# Shaping a nanobody against an Antricoccus suffuscus protein

The starting design is a 121-residue nanobody, modelled with all three of its CDR loops against a molybdopterin-dependent oxidoreductase-like protein from Antricoccus suffuscus, or possibly one domain of it. Every structure and binding outcome here comes from calculation, not experiment.

Target: MYGAWQPGVTFALGELDPNFGNNPAVLTTVAGHLALVVPADTTILRDVWDVRRIDVSVSAAQPVTAAPGSLVVDNGSRTATLSAQQLASLPQQSQQVAFSAGGAPETHTEAGPTLRDVLSAAGLWPLSTTSVTAVGSDGYAAAVTPAEATLGGRPLLISLREDGQPLAQPRLITKGDIKGGRYVSNTVVLDVATKPLF

Starting nanobody: QVQLVESGGGLVQAGGSLRLSCAASGFTSDKPVTHWYRQAPGKEREWVAAINWDLGSIHYADSVKGRFTISRDNAKNTVYLQMNSLKPEDTAVYYCNVYEFVDEPYFDEYWGQGTQVTVSS

Folding the sequences together gives this model.
């Protein structure tokens, strides 16, 4: 999303789609101008006033074969692999989450490192990171942005445990999403999109 | 059977130091990951520090970096948390937690009973 007054802001499509993840980003009119607002954020820093252009990009990332419980972090020029033991050594958070996946809401306790700490451990500091696509072992994928956690105040979690039980592979957790579409099971790859270096 | 016993808590004035110990027994794996957590009254449990016994990596919460040091003594199967420059905000029950990787990526989780740290102003 690009507005007249600010640099472009990147959103994951799942924030807009009420049938997928839906962290409601809303197109509206403010003083006669098109705006994108995110009422669920704790700040206004992701709001885009006077939207004039929307660029759409799609990750081409594919699942990879790696050691069980490991997570591959790839930004196109550099790849790092974090083992299950390395992930368990990062700062651990616990979140109670609830979401609907086409039926009654499911409630779970998820525990593991934040996405930020995973990226940092992989050596991929996010100053230039615009989005991250989590890719499951079956090819299912969903995108998130570091801005959801930093500017939006909604920490993103790479869960290693669900309801007290270790997971065979990490799960992406997007607390506050109404639908479960961005809760990527059996995540094997984080595909990191960055701005060009110049 | 796995047992974790914390010790070393107590009452200390602000600016003081304490050293917590987590003595472990009964593990069958050589790849444990030890964490320290703390929980103040009425608050959620907060992660403090971790040490990976196999890889040697160490991590700290931002709130304790530069003040706390996690270490291990392999001969005693003990992990230590040296807490310096203590603040009243550090007042909590401190818990030792161990992940034992027996069949990776699966791990068993163990908790100690906790040790109280009280920092007076």
């Amino acid at each position: 999303m690009y507005g007249a007054w600010q640099p472009g802001v990147t959103f994951a499509l799942g924030e807009l789609d009420p049938n997928f993840g839906n962290n409601p980003a809303v197109l509206t009119t403010v003083a006669g101008h098109l705006a994108l607002v995110v009422p669920a954020d704790t700040t206004i820093l992701r709001d885009v006033w006077d939207v004039r252009r929307i660029d759409v990009s799609v990750s081409a990332a594919q699942p990879v074969t790696a050691a069980p419980g490991s997570l591959v972090v790839d930004n196109g020029s550099r790849t790092a692999t974090l083992s299950a033991q390395q992930l368990a050594s990062l700062p651990q958070q616990s979140q109670q989450v609830a979401f609907s996946a086409g039926g009654a809401p499911e409630t779970h306790t998820e525990a593991g490192p934040t996405l930020r700490d995973v990226l940092s451990a992989a050596g991929l500091w996010p100053l230039s990171t615009t989005s991250v696509t989590a890719v499951g072992s079956d090819g299912y994928a969903a995108a998130v942005t570091p801005a959801e956690a930093t500017l939006g105040g909604r920490p993103l979690l790479i869960s290693l445990r669900e309801d007290g039980q270790p997971l065979a592979q990490p799960r992406l957790i997007t607390k506050g999403d109404i639908k479960g579409g961005r809760y990527v099971s059996n995540t094997v790859v984080l595909d990191v999109a960055t701005k060009p270096l110049f | 059977q796995v047992q974790l016993v914390e010790s070393g808590g107590g009452l200390v004035q602000a600016g003081g130091s304490l050293r917590l110990s987590c003595a472990a027994s009964g593990f069958t794996s050589d790849k444990p990951v030890t964490h320290w957590y703390r929980q103040a009254p009425g608050k959620e449990r907060e992660w403090v520090a971790a040490i990976n016994w196999d890889l040697g990596s160490i991590h700290y919460a931002d709130s304790v970096k530069g003040r706390f040091t996690i270490s291990r003594d392999n001969a005693k199967n003990t992990v230590y948390l040296q807490m310096n420059s203590l603040k009243p905000e550090d007042t909590a029950v401190y818990y030792c937690n161990v992940y034992e990787f027996v069949d990776e990526p699966y791990f068993d989780e163990y908790w100690g009973q906790g040790t109280q740290v009280t920092v007076s102003s």

Numbering is sequential along each chain. The nanobody's CDR1, CDR2, Y99 and F101 gather around a target helix carrying A84, Q85, Q86, A88 and S89, while framework W47 meets target P91 and Q92. Binder residues 105 to 109 reach a second patch, including target R161, P166 and A168.

Mutations are always in the binder. Each round is compared with the baseline, the best design so far.

## F101→Y and Y106→W

What happens when two CDR3 rings grow, through F101→Y and Y106→W?

Computed binding goes down sharply. F101 rests against target A84, Q85 and A88, and Y106 against A168, but the variant cannot be placed reliably. These small alanines may offer little room for an added hydroxyl or a larger ring.

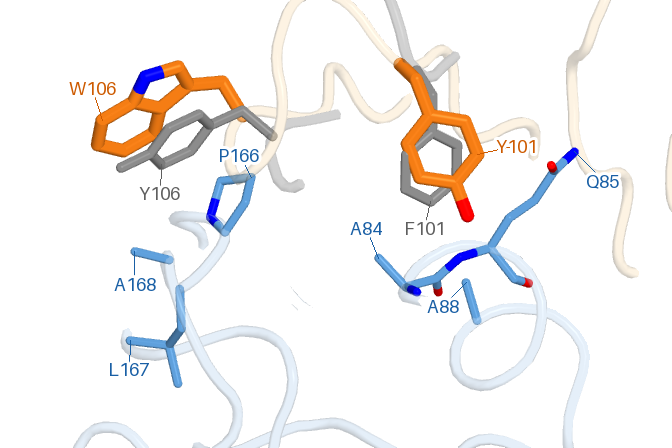
F101→Y and Y106→W overlaid on the baseline pose near target A84, Q85, A88 and A168, with old side chains gray, new ones orange and target residues blue. Here and below, any dashes link polar atoms that lie close in one sampled model; the description keeps to bonds found in a majority of the models.

## F101→G and Y106→Q

How do F101→G and Y106→Q fare at the same sites?

The calculation strongly disfavors them, and leaves the binding position uncertain. Glycine removes the ring covering the target helix, and glutamine puts a polar amide beside target A168. Lost nonpolar contact at either site could be responsible.

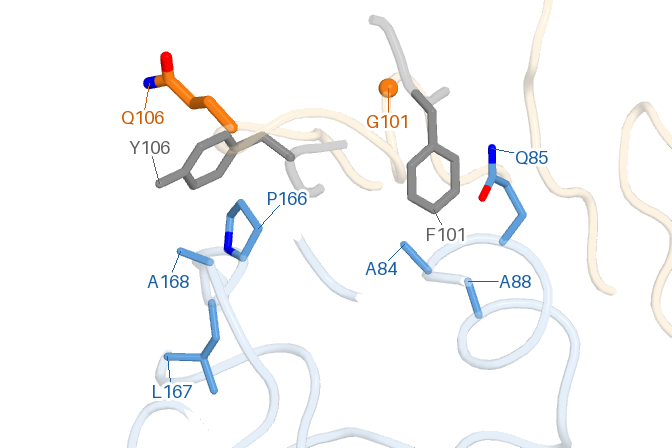
F101→G and Y106→Q near target A84, Q85, A88 and A168.

## L55→S and F107→D

What about L55→S in CDR2 with F107→D in CDR3?

The pair is predicted to weaken binding greatly, with no dependable pose. L55 normally touches target Q86, and F107 lies against R161 and P166. Aspartate might pair with arginine, but cannot supply a ring's broad surface.

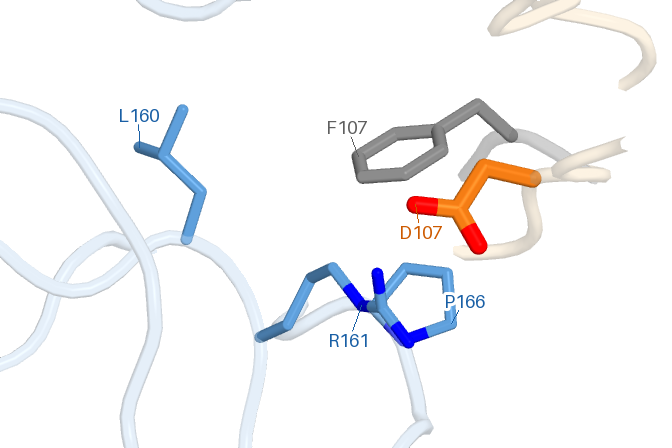
F107→D overlaid on the baseline pose near target L160, R161 and P166.

## L55→Q and F107→Y

How does the design respond to L55→Q and F107→Y?

Computed binding is about unchanged, so the starting design remains the baseline. Q55 keeps the contact with target Q86 and adds a hydrogen bond, while binder A50 now touches target S89. Y107 holds both R161 and P166, suggesting that a similar ring can stand in here.

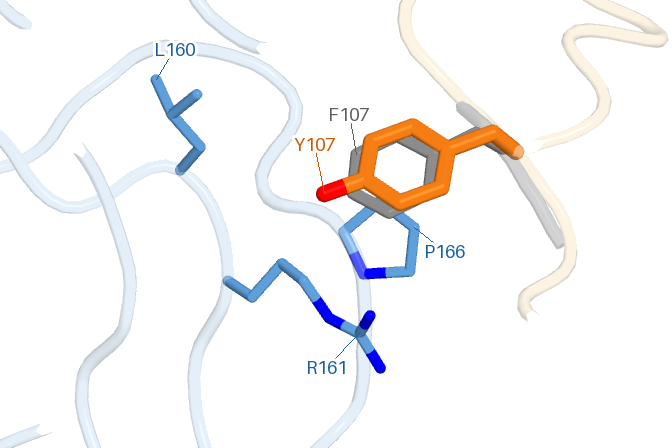
F107→Y near target L160, R161 and P166.

## P32→V and F101→I

What follows from P32→V in CDR1 and F101→I?

Computed binding drops steeply, and no trustworthy placement emerges. P32 only grazes target Q85, though proline may brace its loop. Isoleucine is nonpolar but lacks the flat face that F101 presents to the helix.

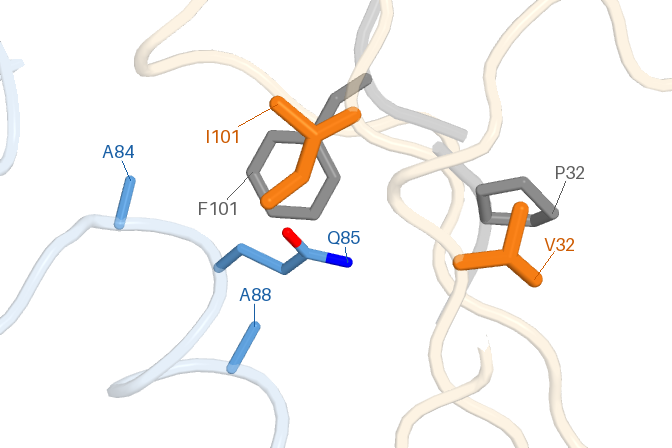
P32→V and F101→I near target A84, Q85 and A88.

## F101→L and F107→D

Where do F101→L and F107→D take the design?

They are heavily disfavored by the calculation, which settles on no clear pose. One ring leaves the target helix and another leaves R161 and P166. Because D107 also appears in an earlier poor variant, leucine cannot be judged separately.

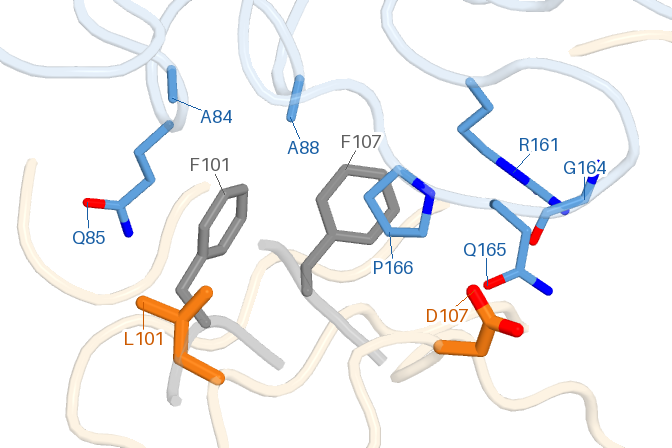
F101→L and F107→D overlaid on the baseline pose near target A84, Q85, A88, R161 and P166.

## T28→I and Y99→E

What is the effect of T28→I in CDR1 and Y99→E in CDR3?

Binding is predicted to weaken greatly, and the pose becomes uncertain. T28 has no steady target contact, whereas Y99 leans on target A88. A charge beside that methyl group may be costly, though neither mutation is tested alone.

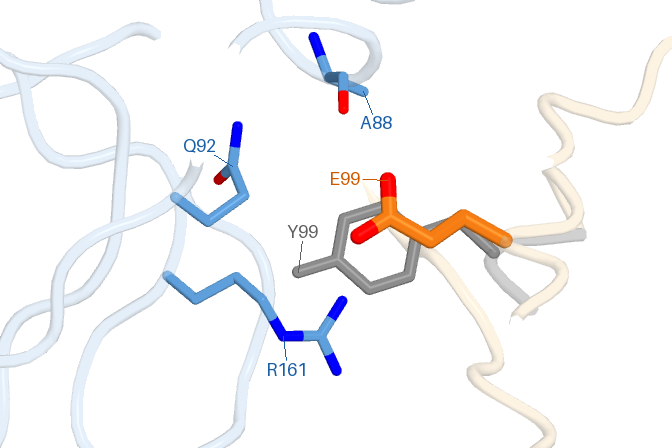
Y99→E near target A88, Q92 and R161.

## L55→Q and Y99→L

What does L55→Q do alongside Y99→L?

Computed binding goes up by a large margin, and both mutations enter the baseline. The contacts do not explain why: Q55 now only brushes target Q86, and L99 only skims A88 and R161. Since Q55 brings no net gain alongside Y107, a better fit of the smaller, nonpolar leucine is a plausible but unproven cause.

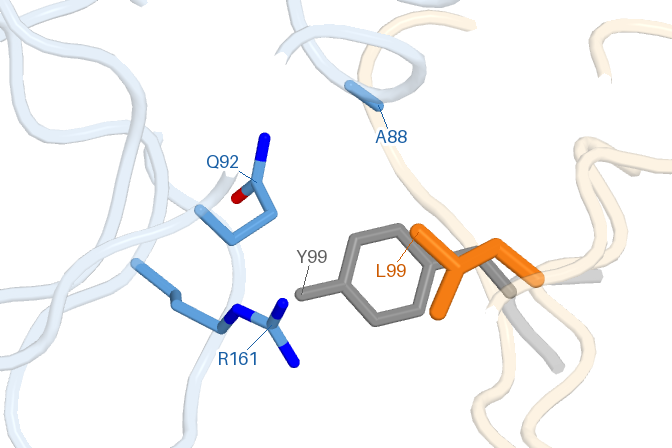
Y99→L near target A88, Q92 and R161.

## Y106→E and F107→L

How do the neighbouring mutations Y106→E and F107→L perform?

The calculation disfavors them strongly and cannot position the nanobody with confidence. The rings facing target A168, R161 and P166 both disappear. Glutamate seems a poor partner for alanine, and leucine may cover proline less well than a ring does.

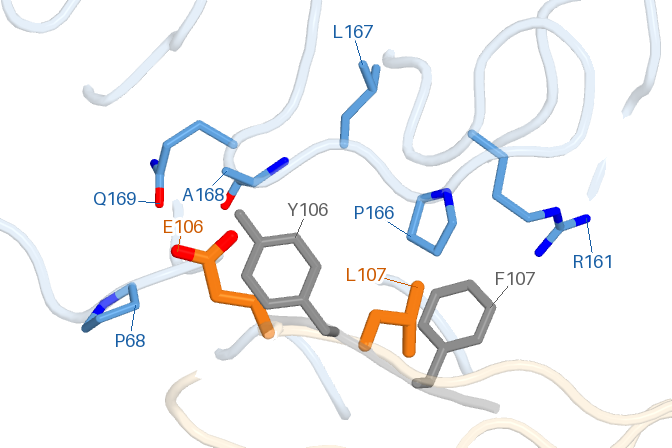
Y106→E and F107→L near target R161, P166 and A168.

## L99→H and F107→E

What comes of L99→H together with F107→E?

Computed binding falls a long way, without a reliable pose. Histidine brings polarity to a site lightly touching target A88 and R161, while glutamate replaces the ring against R161 and P166. Binder E109 already pairs with that arginine in the starting design, so another acid may add little.

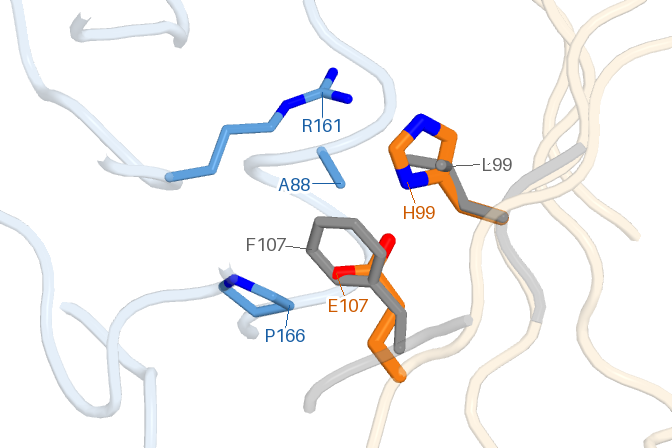
L99→H and F107→E overlaid on the baseline pose near target A88, R161 and P166.

## D54→E and V102→I

What if D54→E in CDR2 and V102→I in CDR3 each add one carbon?

The pair is predicted to strengthen binding, and both are carried forward. D54 scarcely reaches target Q85, whereas the longer E54 rests against it. Position 102 has no steady target contact before or after, so the added reach is the visible explanation, though isoleucine could help indirectly.

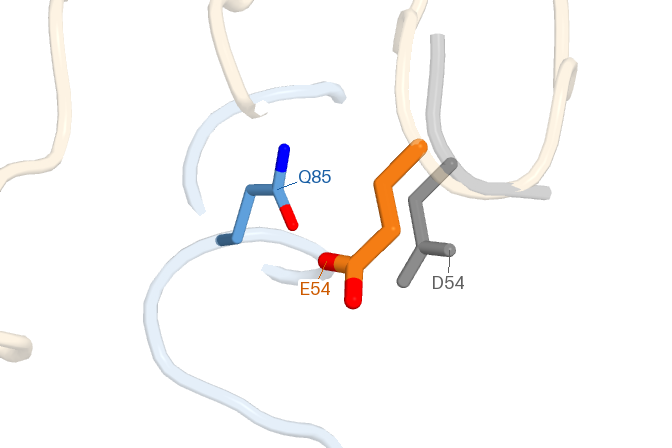
D54→E beside target Q85.

## Q55→L and S57→L

How does CDR2 fare with Q55→L and S57→L?

The calculation favors this variant, which becomes the baseline. S57 only grazes target S89, but L57 covers Q86 and S89. The restored L55 touches Q85, where Q55 met Q86. Together the leucines plausibly bury more of the helix.

Other contacts shift too. Binder E104 gains a hydrogen bond to the target's Q85 backbone as K31 loses its bond to Q85, and Y106 gains P166. V33 leaves Q85, and N52 sits less snugly against S89.

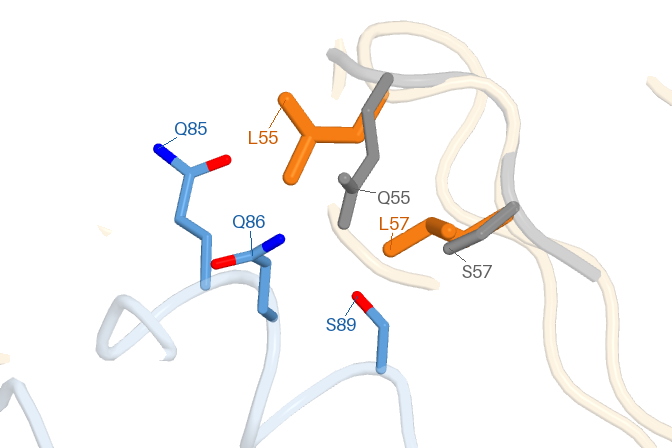
Q55→L and S57→L near target Q85, Q86 and S89.

## L57→A and H59→Y

What results from L57→A and H59→Y, both in CDR2?

Computed binding goes down, so the baseline stands. A57 loses target Q86 and hardly reaches S89. Y59 adds S89 to histidine's contacts with L90 and P91, and binder L55 picks up Q86, but E104 loses A84 and its bond to Q85. The gains apparently fail to offset these losses.

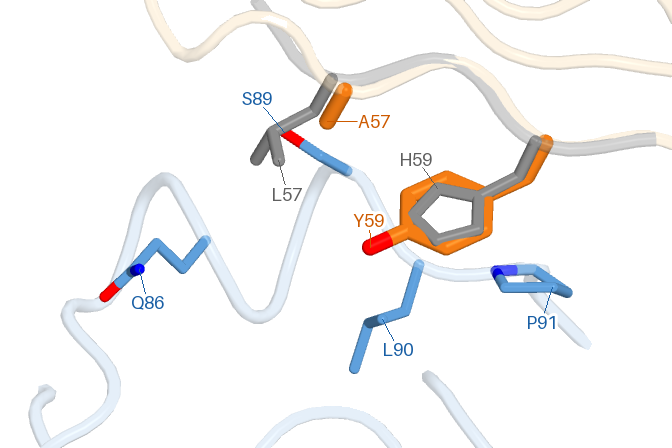
L57→A and H59→Y near target Q86, S89, L90 and P91.

## Y106→R and F107→V

How are Y106→R and F107→V received?

They are predicted to weaken binding severely, leaving the pose unresolved. The baseline's two rings flank target P166 and also touch A168 and R161. Valine may be too short to do this, and arginine brings positive charge toward a patch that already has some.

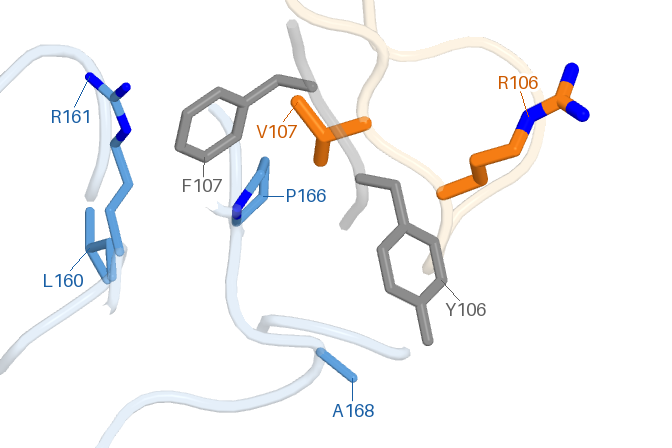
Y106→R and F107→V near target R161, P166 and A168.

## H35→Y and L57→Q

What do H35→Y in CDR1 and L57→Q produce?

Computed binding goes down markedly, with no convincing placement. H35 hydrogen-bonds to the backbone of target A88 and touches S89 and Q92, a geometry the longer tyrosine probably cannot copy. Glutamine also makes the contact with Q86 and S89 more polar.

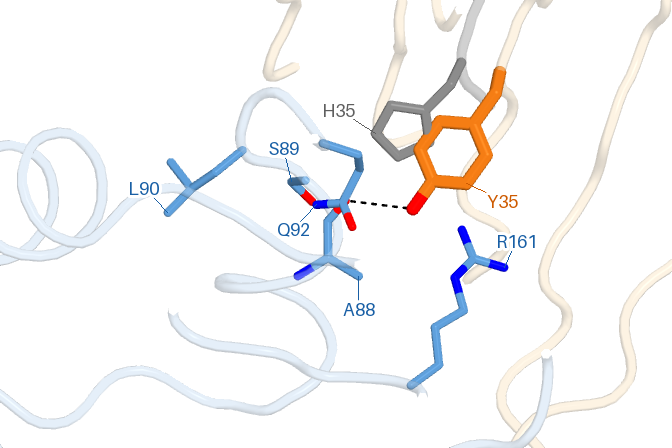
H35→Y near target A88, S89 and Q92.

## The resulting design

The best design overall comes from the Q55→L and S57→L round. It differs from the start by D54→E, S57→L, Y99→L and V102→I, with a confidently modelled interface and much stronger predicted binding.

Final nanobody: QVQLVESGGGLVQAGGSLRLSCAASGFTSDKPVTHWYRQAPGKEREWVAAINWELGLIHYADSVKGRFTISRDNAKNTVYLQMNSLKPEDTAVYYCNVLEFIDEPYFDEYWGQGTQVTVSS

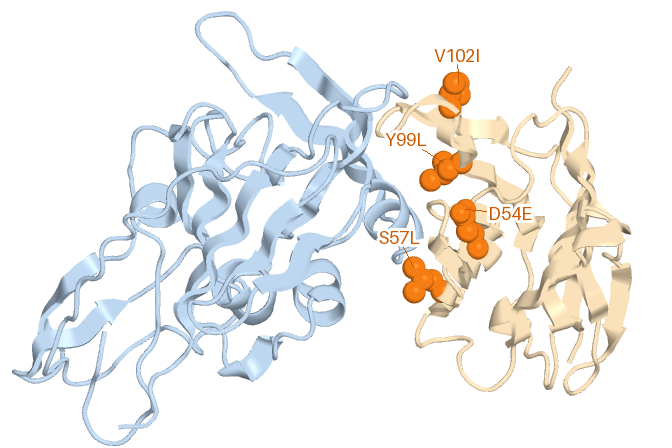
The final complex, with the target pale blue, the binder pale orange and side chains that differ from the start as orange spheres.

## What this target wants

The predictions favor covering the target helix with nonpolar side chains: F101 over A84, Q85 and A88, L55 on Q85, and L57 across Q86 and S89. Binder H35, N52 and E104 add hydrogen bonds, while W47 and H59 cover the loop from L90 to Q92. The preferred design also has a compact leucine at 99 and the longer acid at 54.

At the second patch, they favor P105 against target P68, G69 and A168, aromatic rings at 106 and 107 around P166, and a salt bridge from E109 to R161. Tyrosine appears tolerated at 107.

The calculation argues against replacing F101, Y106 or H35, removing the ring at 107, placing glutamate or histidine at 99, and shrinking L57 or making it polar. Because every round pairs two mutations, these single-position preferences remain inferences.